Fitting a nanobody to an HPr domain

A phenylalanine stands out on a helix of our target, an HPr domain-containing protein, with a methionine and a serine beside it and a strand nearby. The binder is a nanobody modelled against this patch. All structures and binding effects here are computed predictions, not measurements.

Target sequence: MVSYKIMLNTINDVKNFVNIVSKYEFEVDLTSGRYVIDAKSIMGIFSLDLSKPIRLDAQCDANSKFIEEIKPFIVE

Starting nanobody: EVQLVESGGGLVQPGGSLTLSCAASGSVSSLNATAWYRQAPGKKRELVAGINRGGLKLYMDSVKGRFTISRDNAKNSVYLQMNSLRAEDTAVYYCAAYELRPGIRGYLYDYWGQGTLVTVSS

The two are predicted to dock like this:
């Protein structure tokens, strides 16, 4: 399992992020405060407070190509 | 509990316009997003447009530039302005609202209206 903090600043960021996550079979969760949602759900992401960094937890290896693809959204 | 009532559907010629309204009642302050979906005969229900609590708007590519979503917080209402209507826009349009609830995984509760029919004559 890998964990990052991300920012999704624009609606295009949200769309691009969901497209990336949806290519993979492993689970990806987003946490904002007390809320945890499935990162493959565009309306789940859209319902979060996107003005704040979001915690990402992905059930993949640290060597996964997924990590390279989400690097543009990682902030810490 | 939240209840949603859609209105404004009807018959319109290609190139015409309609405004759909979605009035929300009940515990509306808990809603994180509101969206319009549509379902054409024999097709799956599809997302059309959404607006979240922060005012960010989302449009599917098929309606971008033709449809506009807006919100009136004083009336607890969300609107879909549909311009340049085409025959393929014919569908039952549903208002949906979303509420985040604390939980271990993915608790996004949804509420749905009964739908309003839009027919664009071909």
């Amino acid at each position: 399992m890998v964990s990052y903090k991300i920012m999704l600043n624009t609606i295009n960021d949200v769309k691009n992020f969901v497209n990336i996550v949806s290519k993979y079979e492993f689970e990806v969760d987003l946490t904002s405060g007390r809320y945890v949602i499935d990162a493959k759900s565009i309306m789940g992401i859209f319902s979060l407070d996107l003005s704040k960094p979001i915690r990402l937890d992905a059930q993949c290896d640290a060597n996964s190509k997924f990590i390279e693809e989400i690097k543009p959204f990682i902030v810490e | 509990e939240v209840q949603l009532v859609e209105s404004g559907g009807g018959l319109v010629q290609p190139g015409g316009s309609l405004t759909l309204s979605c009035a929300a009642s009940g515990s509306v302050s808990s809603l994180n997003a509101t969206a319009w979906y549509r379902q054409a005969p024999g097709k799956k229900r599809e997302l059309v447009a959404g607006i979240n609590r922060g005012g960010l708007k989302l449009y599917m590519d098929s309606v971008k530039g033709r449809f506009t979503i807006s919100r009136d917080n004083a009336k607890n209402s969300v609107y879909l302005q549909m311009n340049s209507l085409r025959a393929e826009d014919t569908a039952v349009y549903y208002c949906a609202a979303y509420e985040l609830r604390p939980g271990i995984r993915g608790y996004l509760y949804d509420y749905w209206g009964q739908g309003t029919l839009v027919t664009v004559s071909s």

Numbering runs sequentially along each chain, without an antibody scheme. Initially, the nanobody's CDR1 loop meets target Ser47, CDR2 covers target Phe46, and CDR3 reaches from target Met43 to the strand around Tyr35. Mutations are always in the binder, and each variant is compared with the working design, the best so far.

With lysine 57 to leucine and tyrosine 98 to phenylalanine, the first variant comes out ahead in the prediction and becomes the working design. Position 57 only grazes target Ile11 and Phe46 either way, and both rings at 98 rest against target Met43. Shedding a hydroxyl may suit that greasy neighbour, though neither mutation can be credited alone.

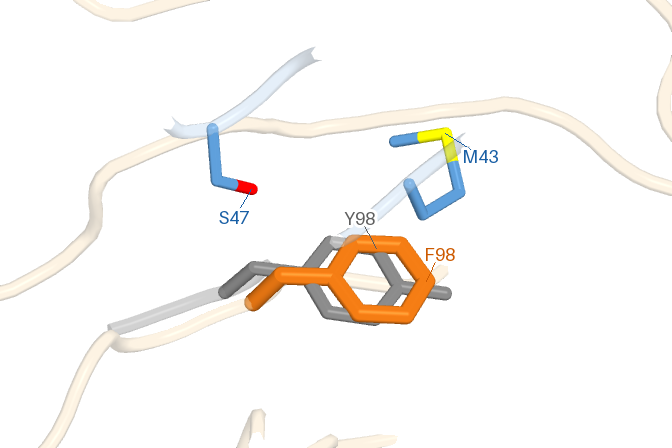
Tyrosine 98 to phenylalanine near target Met43 and Ser47, with the old side chain gray, the new one orange and target residues blue. Only one of the repeated predictions is pictured each time, with dashes for its possible hydrogen bonds; the discussion ignores those that don't recur across predictions.

Glycine 50 to aspartate with isoleucine 104 to leucine is strongly disfavored by the calculation. The original residues lightly brush target Phe46 and Val36, respectively. The variant cannot be placed reliably, so a penalty for burying charge beside the aromatic ring is only a guess.

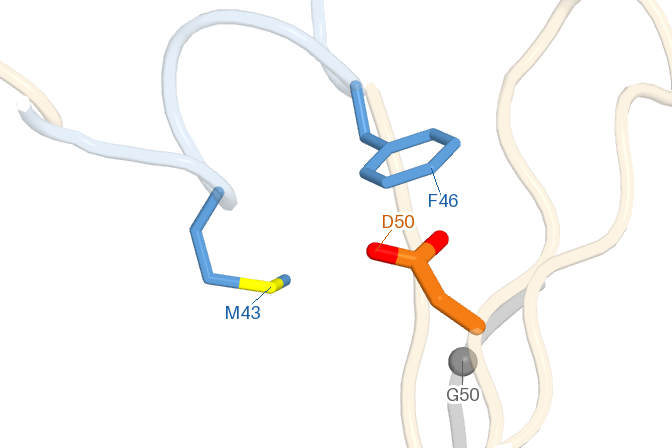
Glycine 50 to aspartate, near target Met43 and Phe46.

Changing asparagine 52 to tryptophan and glycine 106 to tryptophan makes the modelled interface deteriorate sharply. Binder Asn52 hydrogen-bonds to the backbone of target Phe46, whereas Trp52 bonds to target Ser47 and reaches Met43. Binder Trp106 adds contacts with target Arg34 and Tyr35. However, the pose shifts and CDR1 loses its hold on target Phe46 and Ser47, suggesting that the bulky rings pry it away.

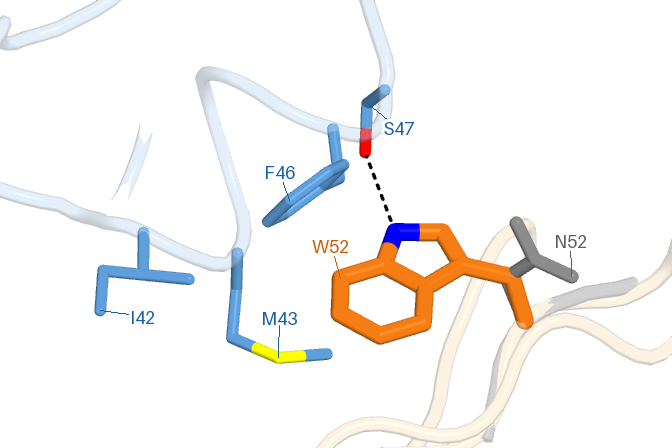
Asparagine 52 to tryptophan by target Met43, Phe46 and Ser47, with the old binder overlaid on the new pose.

The calculation favors leucine 56 to asparagine with arginine 105 to histidine, and both are carried forward. Binder Asn56 keeps target Phe46 but releases Ile11. Position 105 gives up salt bridges to target Glu27, Asp29 and Asp38, and binder Gly106 loses its backbone bond to target Val36. Although binder Leu58 gains target Lys15, the contacts do not readily explain the improvement.

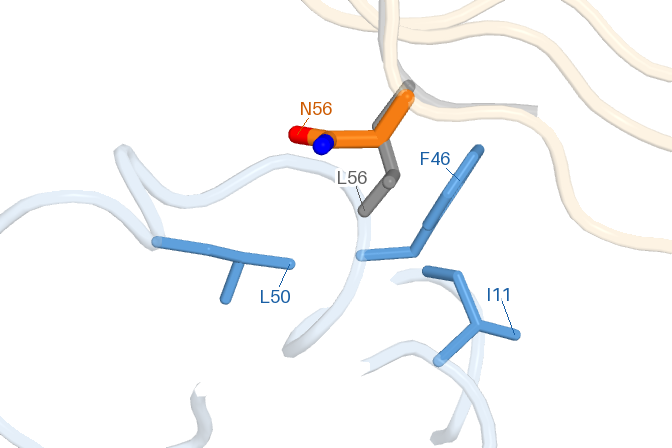
Leucine 56 to asparagine, beside target Ile11, Phe46 and Leu50.

Alanine 35 to leucine plus proline 102 to glycine falls far behind in the prediction. Position 35 switches from target Met43 to Phe46, while Gly102 largely loses the proline's contact with target Arg34 and Tyr35. Binder Leu47, Asn56 and Asp61 also lose contacts. Crowding at 35 or a floppier CDR3 could be responsible.

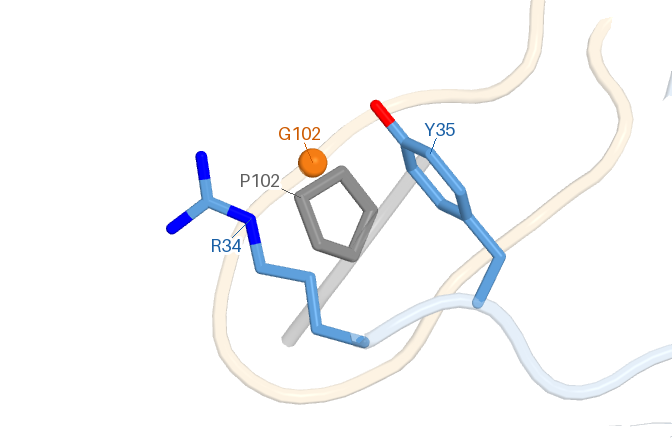
Proline 102 to glycine, next to target Arg34 and Tyr35.

Pairing asparagine 32 to aspartate with phenylalanine 98 to proline is heavily disfavored in the model. The positions still meet target Ser47 and Met43, respectively, but binder Leu108 leaves target Gly44. New CDR3 hydrogen bonds to target Arg34 and Asp29 do not compensate. Proline may distort the loop's base, or the aspartate may be costly to bury.

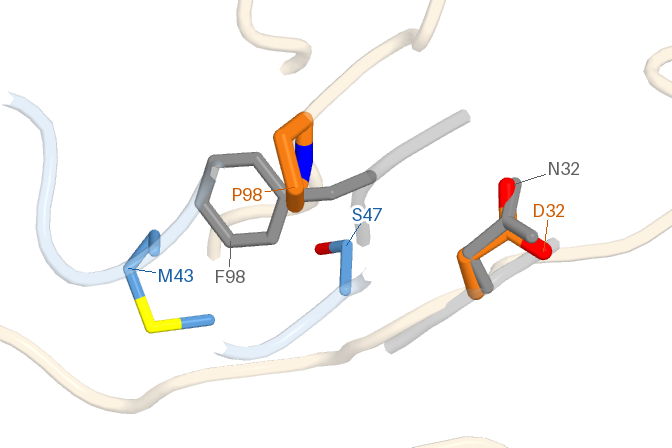
Phenylalanine 98 to proline and asparagine 32 to aspartate, with target Met43 and Ser47.

The variant with phenylalanine 98 to methionine and proline 102 to glutamine comes out behind in the prediction. Both positions keep their partners, and Gln102 adds a hydrogen bond to target Arg34. Replacing rigid rings with flexible chains may cost more than that bond returns.

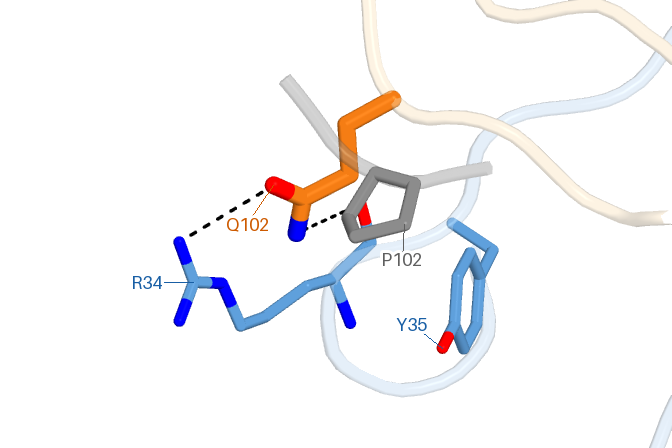
Proline 102 to glutamine, beside target Arg34 and Tyr35.

After phenylalanine 98 to tyrosine and glutamate 99 to lysine, the modelled interface deteriorates. Position 98 still touches target Met43, and neither residue at 99 engages the target steadily. This fits a preference for a ring without the hydroxyl, although the charge reversal could also matter.

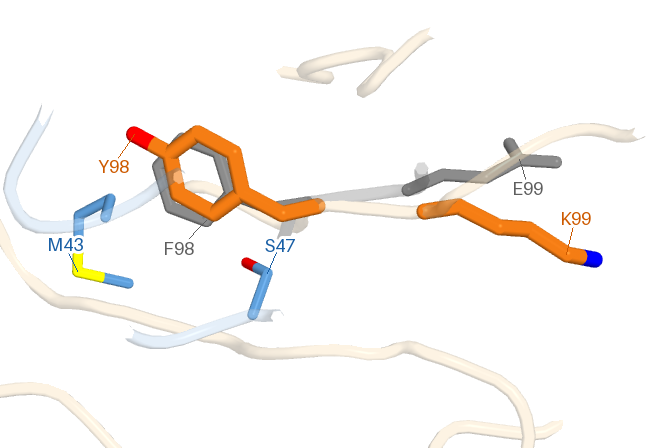
Phenylalanine 98 to tyrosine and glutamate 99 to lysine, with target Met43 and Ser47.

Proline 102 to isoleucine with glycine 106 to methionine leaves the prediction essentially level, so the working design stands. Isoleucine lies against target Arg34 and Tyr35 as proline does, and position 106 loses only a faint touch on target Val36. Another nonpolar side chain seems acceptable at 102.

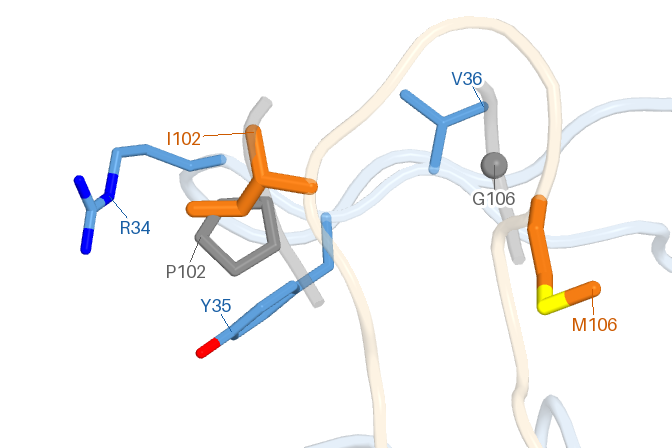
Proline 102 to isoleucine and glycine 106 to methionine, along target Arg34, Tyr35 and Val36.

The calculation strongly disfavors phenylalanine 98 to isoleucine with arginine 101 to leucine. Binder Ile98 retains target Met43, position 101 stays at the fringe of target Tyr35, and CDR3 even gains backbone bonds to target Arg34 and Val36. These contacts leave the loss unexplained, though a branched chain may substitute poorly for a flat ring.

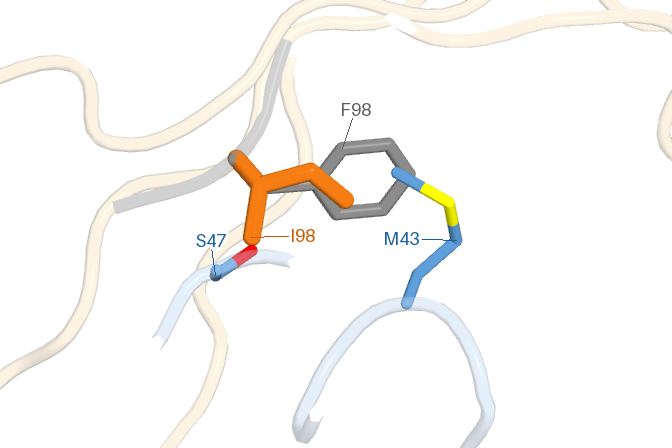
Phenylalanine 98 to isoleucine, near target Met43 and Ser47.

Alanine 33 to tryptophan together with asparagine 56 to phenylalanine lands far behind in the prediction. In the working design, Ala33 sits against target Ser47 and Asn56 against target Phe46. No trustworthy pose emerges for the variant, perhaps because there is too little room for the larger rings.

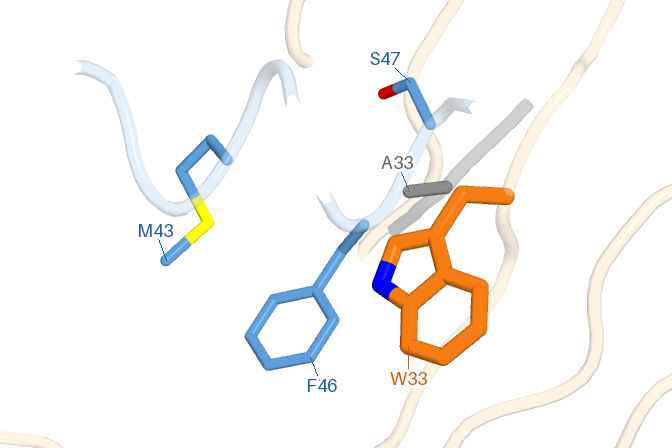
Alanine 33 to tryptophan, by target Met43, Phe46 and Ser47.

With leucine 57 to valine and leucine 58 to threonine, the modelled interface deteriorates badly. Position 57 remains peripheral. Binder Leu58 spans target Ile11, Lys15, Ile42 and Phe46, but threonine reaches only Phe46, probably being too short and polar for this largely hydrophobic patch.

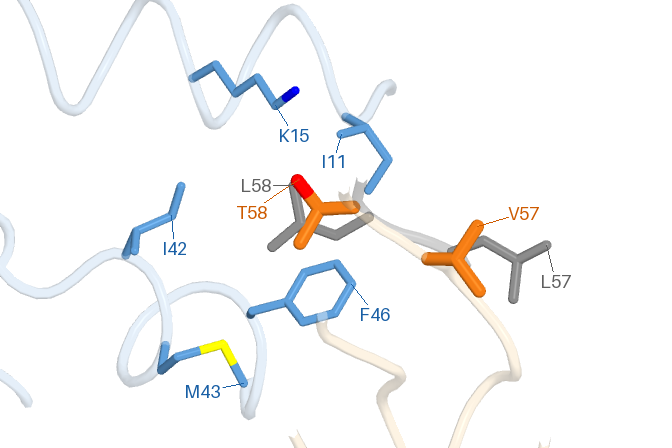
Leucine 58 to threonine and leucine 57 to valine, facing target Ile11, Lys15, Ile42 and Phe46.

Asparagine 56 to leucine with leucine 57 to alanine is disfavored by the calculation. Binder Leu56 regains target Ile11 alongside Phe46, while position 57 still only skims them. Restoring that hydrophobic contact is apparently not enough, and the contacts offer no clear cause for the decline.

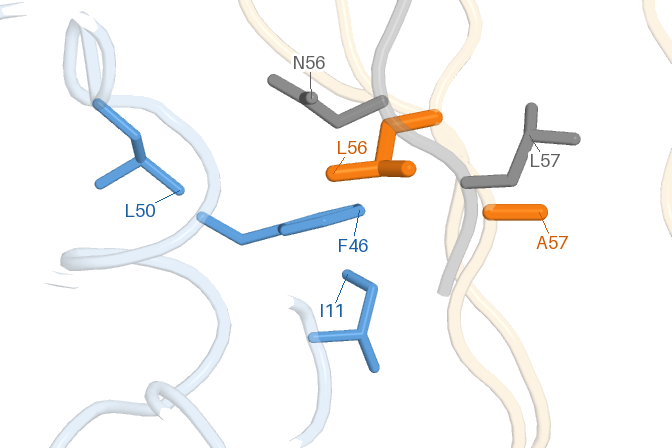
Asparagine 56 to leucine and leucine 57 to alanine, near target Ile11, Phe46 and Leu50.

On changing leucine 31 to isoleucine and tyrosine 107 to glycine, the modelled interface improves, and both join the working design. Position 31 has no stable target contact either way. Binder Tyr107 grazes target Val36, and its replacement grazes Val36 and Ile37. Meanwhile, binder Gly103 gains a backbone hydrogen bond to target Arg34, so glycine at 107 may let the loop settle differently.

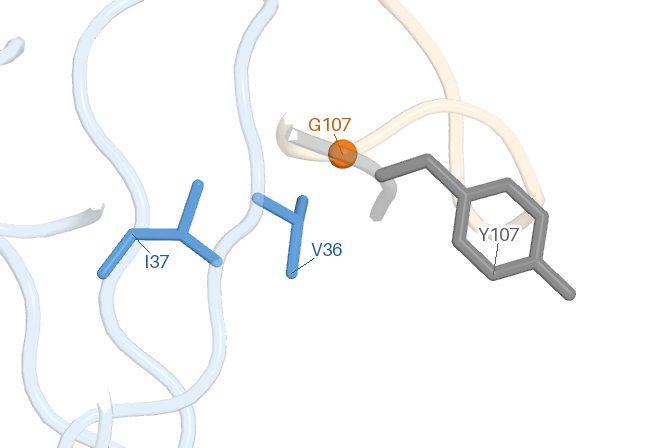
Tyrosine 107 to glycine, beside target Val36 and Ile37.

Leucine 100 to histidine plus glycine 103 to glutamate comes out far behind in the prediction. Histidine keeps the leucine's target partners, Tyr35, Ser47 and Leu48, and adds Ile37 and a hydrogen bond to the Gly44 backbone. Binder Glu103 loses the backbone bond to target Arg34. That loss, or burying a polar ring among greasy neighbours, may outweigh the additions.

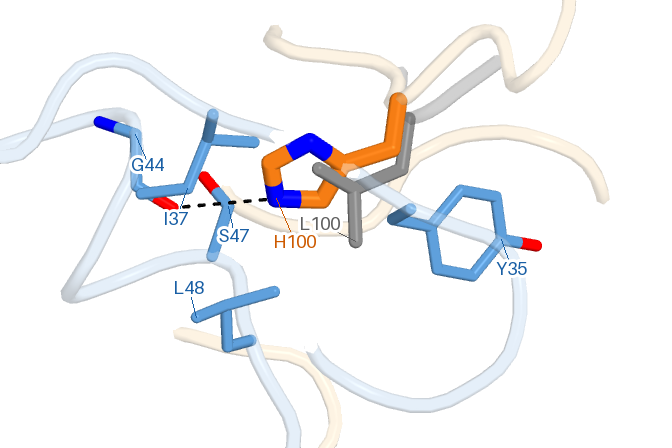
Leucine 100 to histidine, among target Tyr35, Ile37, Gly44, Ser47 and Leu48.

The model heavily disfavors leucine 58 to alanine with tyrosine 59 to asparagine. Position 59 keeps its backbone hydrogen bond to target Lys15, but Ala58 no longer reaches target Ile42. Binder Ala33 and Ala35 also lose target Phe46 and Met43, respectively. As with threonine, shortening position 58 plausibly leaves the patch underfilled.

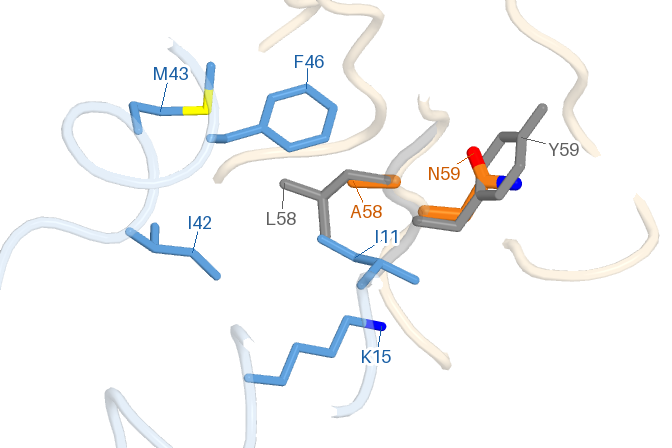
Leucine 58 to alanine and tyrosine 59 to asparagine, facing target Ile11, Lys15, Ile42 and Phe46.

The best design overall carries Ile31, Asn56, Leu57, Phe98, His105 and Gly107. It comes out far ahead of the start in the prediction, with a confidently modelled interface.

Final nanobody: EVQLVESGGGLVQPGGSLTLSCAASGSVSSINATAWYRQAPGKKRELVAGINRGGNLLYMDSVKGRFTISRDNAKNSVYLQMNSLRAEDTAVYYCAAFELRPGIHGGLYDYWGQGTLVTVSS

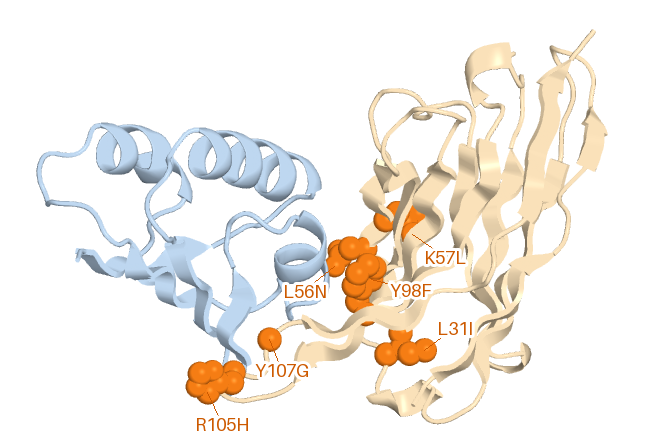
The final complex, with the target pale blue, the binder pale orange and side chains that differ from the start as orange spheres.

For this target, the predictions favor close nonpolar cover over the helix bearing Met43 and Phe46. Binder Ala35, Leu47, Phe98 and Leu108 surround the methionine, with a plain aromatic ring faring best at 98. Leucine suits position 58, bridging target Ile11, Ile42 and Phe46, and position 100, against target Tyr35, Ser47 and Leu48. Proline or isoleucine at 102 covers target Arg34 and Tyr35. Polar links frame this core: binder Asn52 to the target Phe46 backbone, binder Asp61 and the Tyr59 backbone to target Lys15, and binder Gly103 to the target Arg34 backbone.

Because the mutations come in pairs, individual preferences remain inferences. Still, the predictions argue against bulk at binder positions 33, 35 and 52, charge at 32, 50 and 103, a shorter side chain at 58, and a polar one at 100. They favor a snug fit on the helix over extra contacts for their own sake.